Side chain by side chain: a minibinder for a DUF2470 protein

The target is a DUF2470 domain-containing protein from Cyanobacteriota: MGDPLTPQVSERICKHMNEDHADAIALYARVFGQVEGVTQARMQAIDPEGMDLRVQVDGAVQTLRIRFDHPLRDSEDAHQTLIAMVKQARAQVKQATK

The starting design is a 75-residue minibinder: SEEEAAAQAEDRPLERELRRVTRMAKDPGKREEVRRQYAELARRAKSRRLREDVEKVRQWFEVNVKIAEEEEAAQ

A model of the two together, with the target as the first chain:
Amino acid sequence: MGDPLTPQVSERICKHMNEDHADAIALYARVFGQVEGVTQARMQAIDPEGMDLRVQVDGAVQTLRIRFDHPLRDSEDAHQTLIAMVKQARAQVKQATK
Amino acid sequence: SEEEAAAQAEDRPLERELRRVTRMAKDPGKREEVRRQYAELARRAKSRRLREDVEKVRQWFEVNVKIAEEEEAAQ
Repeated sequence: MGDPLTPQVSERICKHMNEDHADAIALYARVFGQVEGVTQARMQAIDPEGMDLRVQVDGAVQTLRIRFDHPLRDSEDAHQTLIAMVKQARAQVKQATK
Repeated sequence: SEEEAAAQAEDRPLERELRRVTRMAKDPGKREEVRRQYAELARRAKSRRLREDVEKVRQWFEVNVKIAEEEEAAQ
């Protein structure tokens, strides 16, 4: 059973994703946010309804909200959802480059 | 449970190893060694908590490797 998505848990998830999975965050912005030319992306917040990304394009910073397809129940659901989303995003990019 | 708590205490050195291997995973030249050490940690973990943690880091590791390999192939 995972932890409830309190602000403290949200900060922990964001720190982990930003430190260890920056490439995945950039992919979320490209595929689900449909942002071209992403040079950097960071996860600013996550809550049960979605995640807020801070995205850099051509030296400019913009924010982007990506909604989940279900309300996240806890930190374990967040983990599984983020893994599923990166696999989906990879598959979409791979098909587009064929 | 008391059994889970005892297993977590026994696993404390392995938790430290998991963090070390995860830092090593950032080096593309060490991917095979990292894969081997994650597999070893998965076999040695006694607690449910560490087994789940190892599974999570293994999933992310393989995703990150695939992202990097697919970017290389697209050049």

The site is mostly helical, and the binder meets it with its third helix. Binder W60 sits among target M17, H21, A24, L82, I83 and V86. To one side, binder K56 forms a salt bridge with target E76 and lies against H79, which also hydrogen-bonds to binder Q59. To the other, binder V63 rests on target K87, while binder I67 and E70 meet target R90.

All structures and outcomes here are computed by a model, and none is measured in an experiment. Each design adds one mutation to the template, meaning the best design so far.

Q: What does E55R do in helix 3?

A: Predicted affinity increases greatly, and this design becomes the template. Binder E55 has no lasting contact with the target, whereas R55 forms a salt bridge with target E76. Putting a positive charge in place of a negative one near that glutamate plausibly explains the gain. In helix 1, binder T22 also settles against target D20.

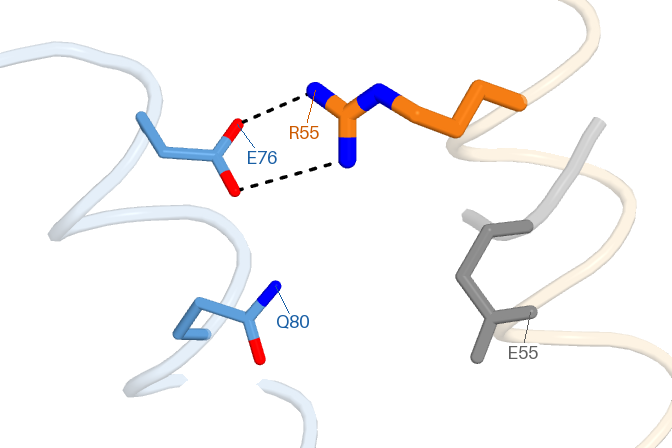
E55R near target E76 and Q80, with the old side chain in gray, the new one in orange and target residues in blue. Throughout, dashed lines are the polar contacts of just the one model drawn; a bond that most other predictions lack is treated as absent in the text.

Q: How does E70K fare, farther along the same helix?

A: It is predicted to diminish binding sharply, so E70 stays. In the template, binder E70 just grazes target K94; with lysine there, the model cannot place the binder reliably. Repulsion from target K94 and nearby R90 is a likely cause.

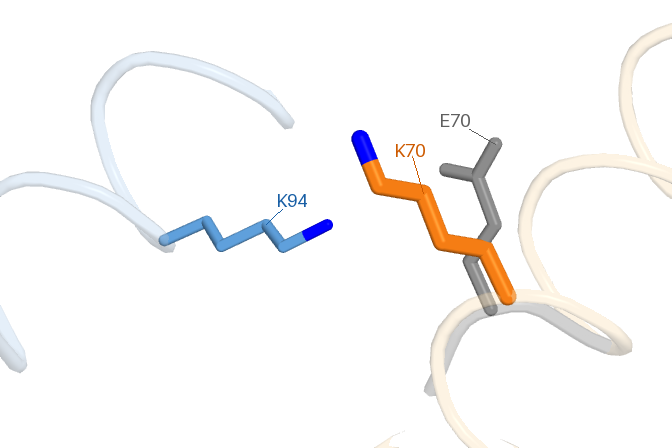
E70K, overlaid on the template's pose, beside target K94.

Q: What happens with Q59Y, in the middle of helix 3?

A: By the model, the design is far less likely to bind, and it is set aside. Binder Q59 hydrogen-bonds to target H79 and Q80 and lies against H79 and I83. The tyrosine version yields no dependable complex, perhaps because its rigid ring is too large for the space.

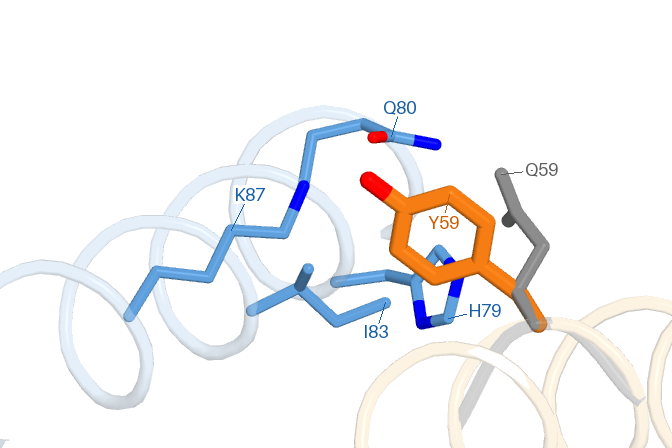
Q59Y, overlaid on the template's pose, with target H79, Q80, I83 and K87.

Q: And V57H, two residues earlier?

A: Predicted affinity increases, and H57 joins R55 in the template. The valine makes no consistent contact, but the longer histidine reaches target H16 and rests against it. Binder K26, in helix 1, also gains a hydrogen bond to the backbone of target D20. The broader interface probably accounts for the improvement.

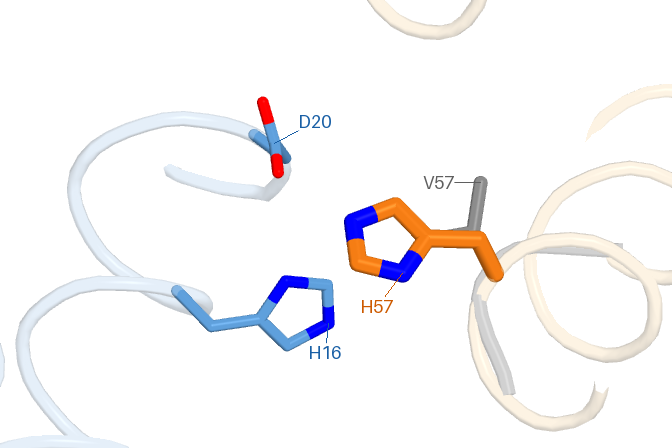
V57H with target H16 and D20.

Q: What does W60F do at the center of the site?

A: Predicted affinity decreases steeply, and the template keeps W60. The tryptophan touches target M17, H21, A24, L82, I83 and V86, a largely hydrophobic pocket. Phenylalanine is aromatic too, yet it leaves the binder's placement uncertain, possibly because one ring fills less of the pocket than two.

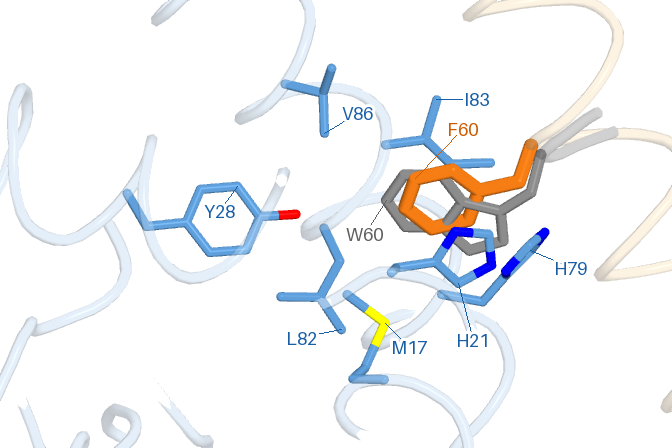
W60F among target M17, H21, Y28, L82, I83 and V86.

Q: How about W60L at the same position?

A: The model makes this design much less likely to bind, so it is dropped. No trustworthy pose emerges once leucine replaces the tryptophan, which suggests that the target's pocket needs size and shape as well as hydrophobicity.

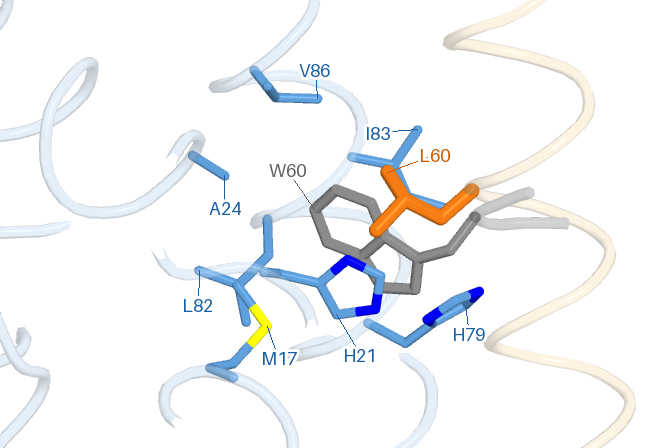
W60L among target M17, H21, A24, L82, I83 and V86.

Q: What comes of I67D, two turns along the helix?

A: It is predicted to boost binding, and D67 enters the template. Binder I67 simply leans on target R90. Aspartate keeps that contact and adds salt bridges to R90 and K94, so a polar side chain seems better suited to this basic patch. Nearby, binder N64 gains a hydrogen bond to target R90, while binder E71 loses its packing and salt bridge there. Binder E52 shifts from the vicinity of target E76 to that of D3, another acid.

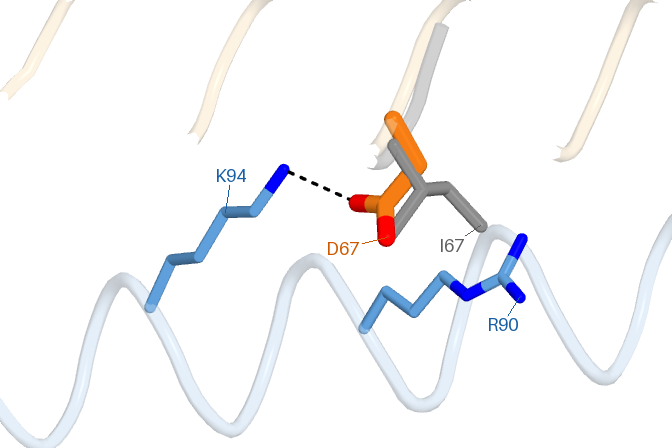
I67D with target R90 and K94.

Q: What is the effect of R48L, near the start of helix 3?

A: Predicted affinity is about the same, and the template stands. Leucine gives up the salt bridge from binder R48 to target D3 and finds no steady partner, while binder E52 moves from target D3 back toward E76. That bridge appears to contribute little.

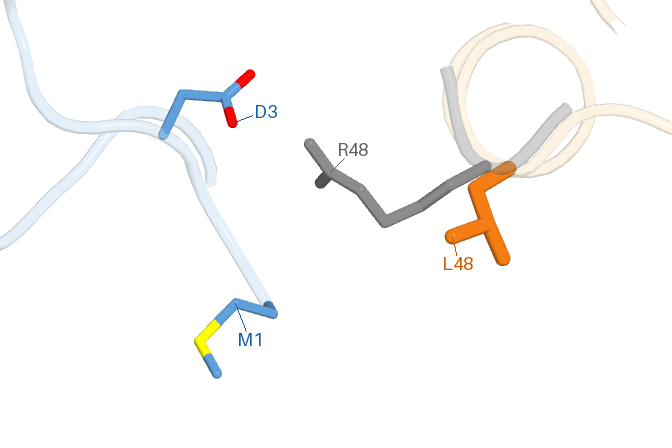
R48L with target M1 and D3.

Q: And R49M, next door?

A: Predicted affinity decreases, so R49 stays. Binder R49 lies close to target R12, two positive charges together, and methionine replaces that pairing with packing against R12. This looks favorable on paper, and the contacts do not explain the loss.

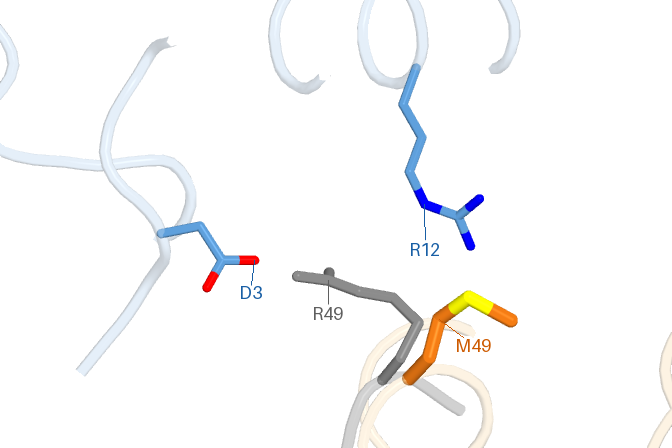
R49M with target D3 and R12.

Q: How does the model respond to W60N?

A: The mutation is predicted to diminish binding severely and is not kept. The model settles on no reliable arrangement of the two proteins. Small, polar asparagine is presumably a poor substitute for tryptophan against target M17, L82, I83 and V86.

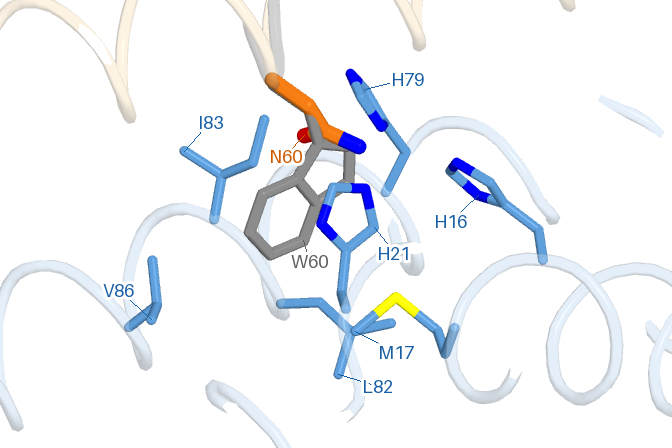
W60N, overlaid on the template's pose, with target M17, H21, L82, I83 and V86.

Q: What does D67N do?

A: Predicted binding holds level, and the template retains D67. Asparagine still lies against target R90, with a hydrogen bond to K94 in place of the salt bridges. The earlier gain at this position may therefore owe more to polar contact than to a full negative charge.

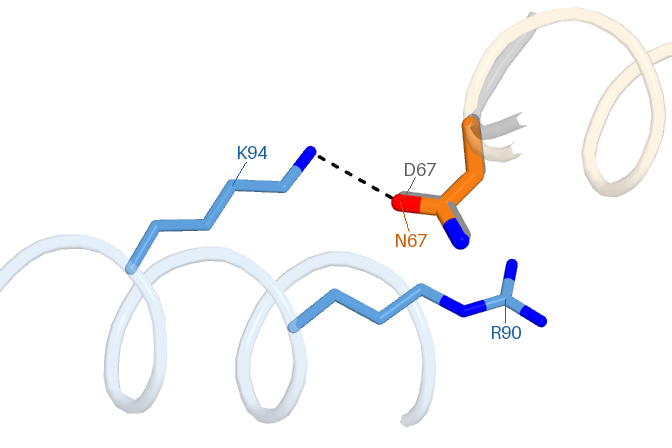
D67N with target R90 and K94.

Q: What about R48K?

A: By the model, the design is about as likely to bind as the template, which is unchanged. Lysine preserves the positive charge and the salt bridge to target D3, and binder E52 is no longer close to D3. Keeping this bridge and losing it give much the same result.

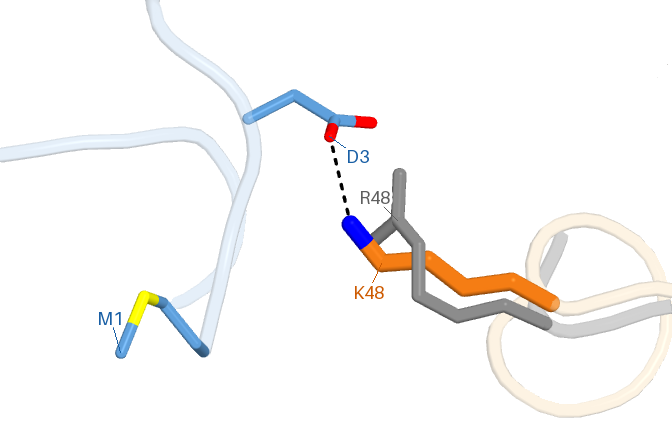
R48K with target M1 and D3.

Q: How does R49Q compare with the template?

A: Predicted affinity hardly moves, so R49 remains. Glutamine removes the like-charge pairing and only brushes target R12, while binder H57 gains a hydrogen bond to target H16. Together these changes bring no net benefit.

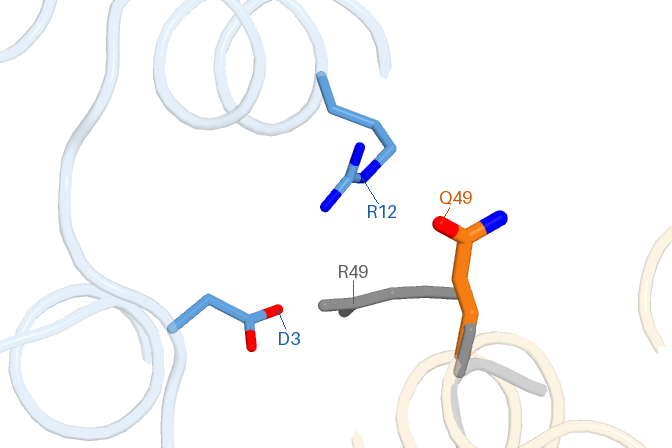
R49Q with target D3 and R12.

Q: What follows from Q59V?

A: Modelled binding is essentially unchanged, and Q59 is kept. Valine loses the hydrogen bonds to target H79 and Q80 but nestles against H79 and I83. Taken with the tyrosine result, this suggests that fitting the space matters more here than hydrogen bonding.

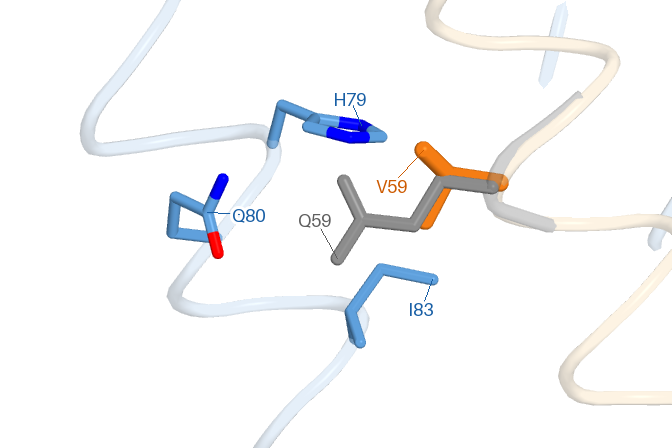
Q59V with target H79, Q80 and I83.

Q: What does E52D do, early in helix 3?

A: It leaves predicted affinity roughly where it was and is not carried forward. Binder E52 sits near target D3, whereas the shorter D52 sits near target E76. The mutation seems merely to trade one acidic neighbor for another.

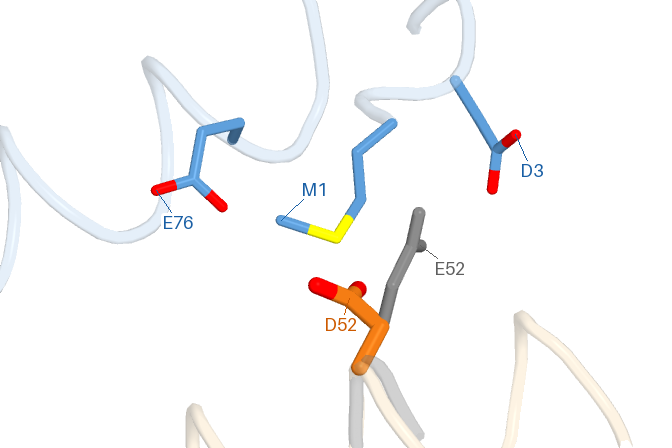
E52D with target M1, D3 and E76.

Q: And R49N?

A: The design is less likely to bind, by the model, and R49 stays. Unlike arginine, asparagine is not close to target R12 and has no steady target contact, while binder E52 shifts from target D3 toward E76. Since glutamine is tolerated and methionine is not, the position may prefer a side chain both long and polar, though the contacts do not establish this.

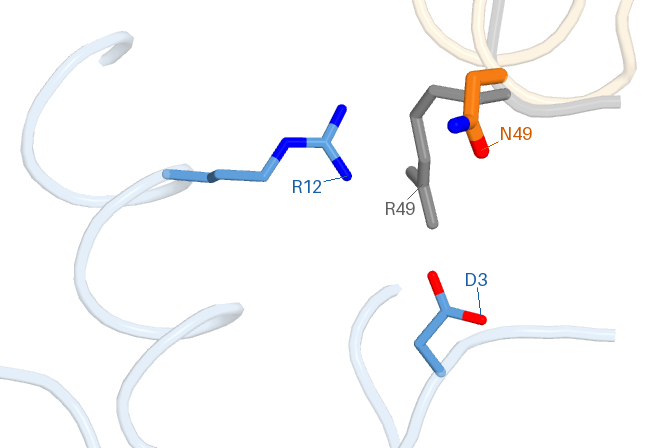
R49N with target D3 and R12.

Q: What does W60L do now that the template carries D67?

A: Predicted affinity again decreases dramatically, and W60 is retained. Without the tryptophan in the target's pocket, the model finds no convincing complex. The added salt bridges to target R90 and K94 apparently cannot compensate.

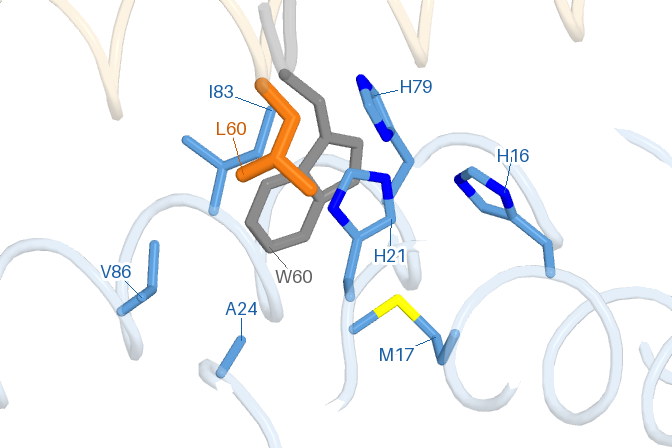
W60L among target H16, M17, H21, A24, I83 and V86.

Q: How does E71F fare, near the binder's C-terminus?

A: It is predicted to diminish binding heavily, so E71 stays. The glutamate only skims target K94, yet with phenylalanine the binder has no well-defined placement. So faint a contact does not explain the drop, although swapping an acid for a bulky hydrophobic ring beside a basic patch may contribute.

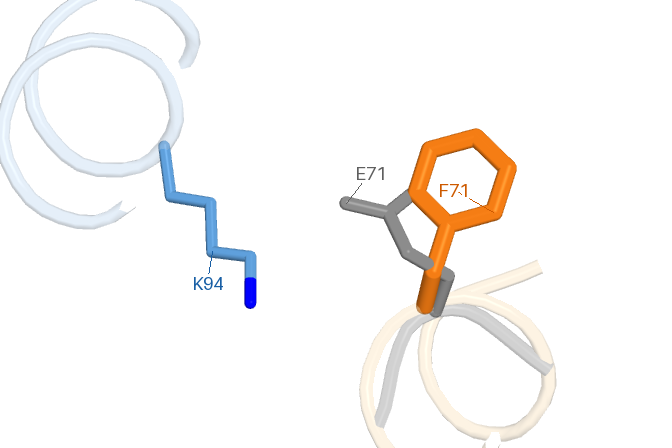
E71F, overlaid on the template's pose, beside target K94.

Q: What happens with K56I, in the middle of helix 3?

A: Predicted affinity stays about level, and the template keeps K56. Both side chains rest against target H79, suggesting that lysine serves here mainly through its carbon chain. Binder Q59 loses its hydrogen bond to target H79 and binder E52 comes near target E76, with no evident net cost.

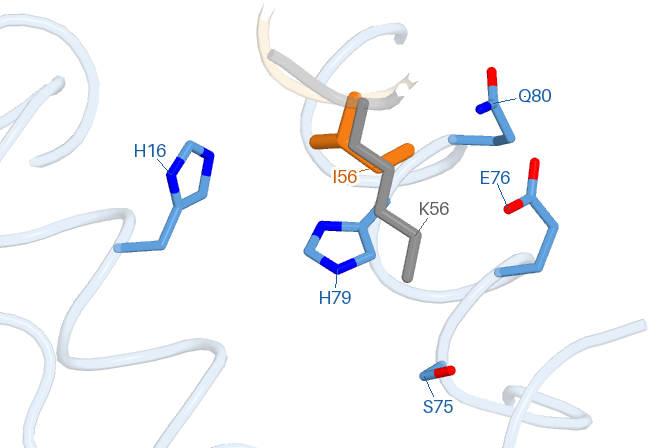
K56I with target H16, S75, E76, H79 and Q80.

The best design of the series carries E55R, V57H and I67D. The model is confident in its interface and rates it far more likely to bind than the start.

Its sequence is: SEEEAAAQAEDRPLERELRRVTRMAKDPGKREEVRRQYAELARRAKSRRLREDVRKHRQWFEVNVKDAEEEEAAQ

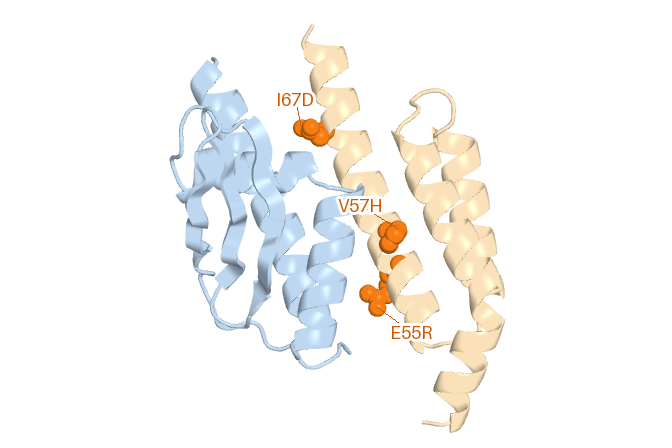
The whole final complex, with the target in pale blue, the binder in pale orange and the side chains from E55R, V57H and I67D as orange spheres.

What does this target want from a binder? The predictions favor a helix that sets W60 into the pocket formed by target M17, H21, A24, L82, I83 and V86. Around that anchor, they favor arginine at binder position 55 to pair with target E76, histidine at 57 to lie against target H16, and aspartate or asparagine at 67 to face target R90 and K94. Binder T22 and K26 add contacts with target D20 from helix 1.

Other binder positions allow some choice in the model: glutamine or valine at 59, lysine or isoleucine at 56, either acid at 52, arginine or glutamine at 49, and arginine, lysine or leucine at 48. The predictions argue against replacing W60 with phenylalanine, leucine or asparagine, and against tyrosine at 59 or methionine or asparagine at 49. They also favor keeping binder E70 and E71 beside the target's basic patch, where lysine at 70 or phenylalanine at 71 carries a large predicted cost.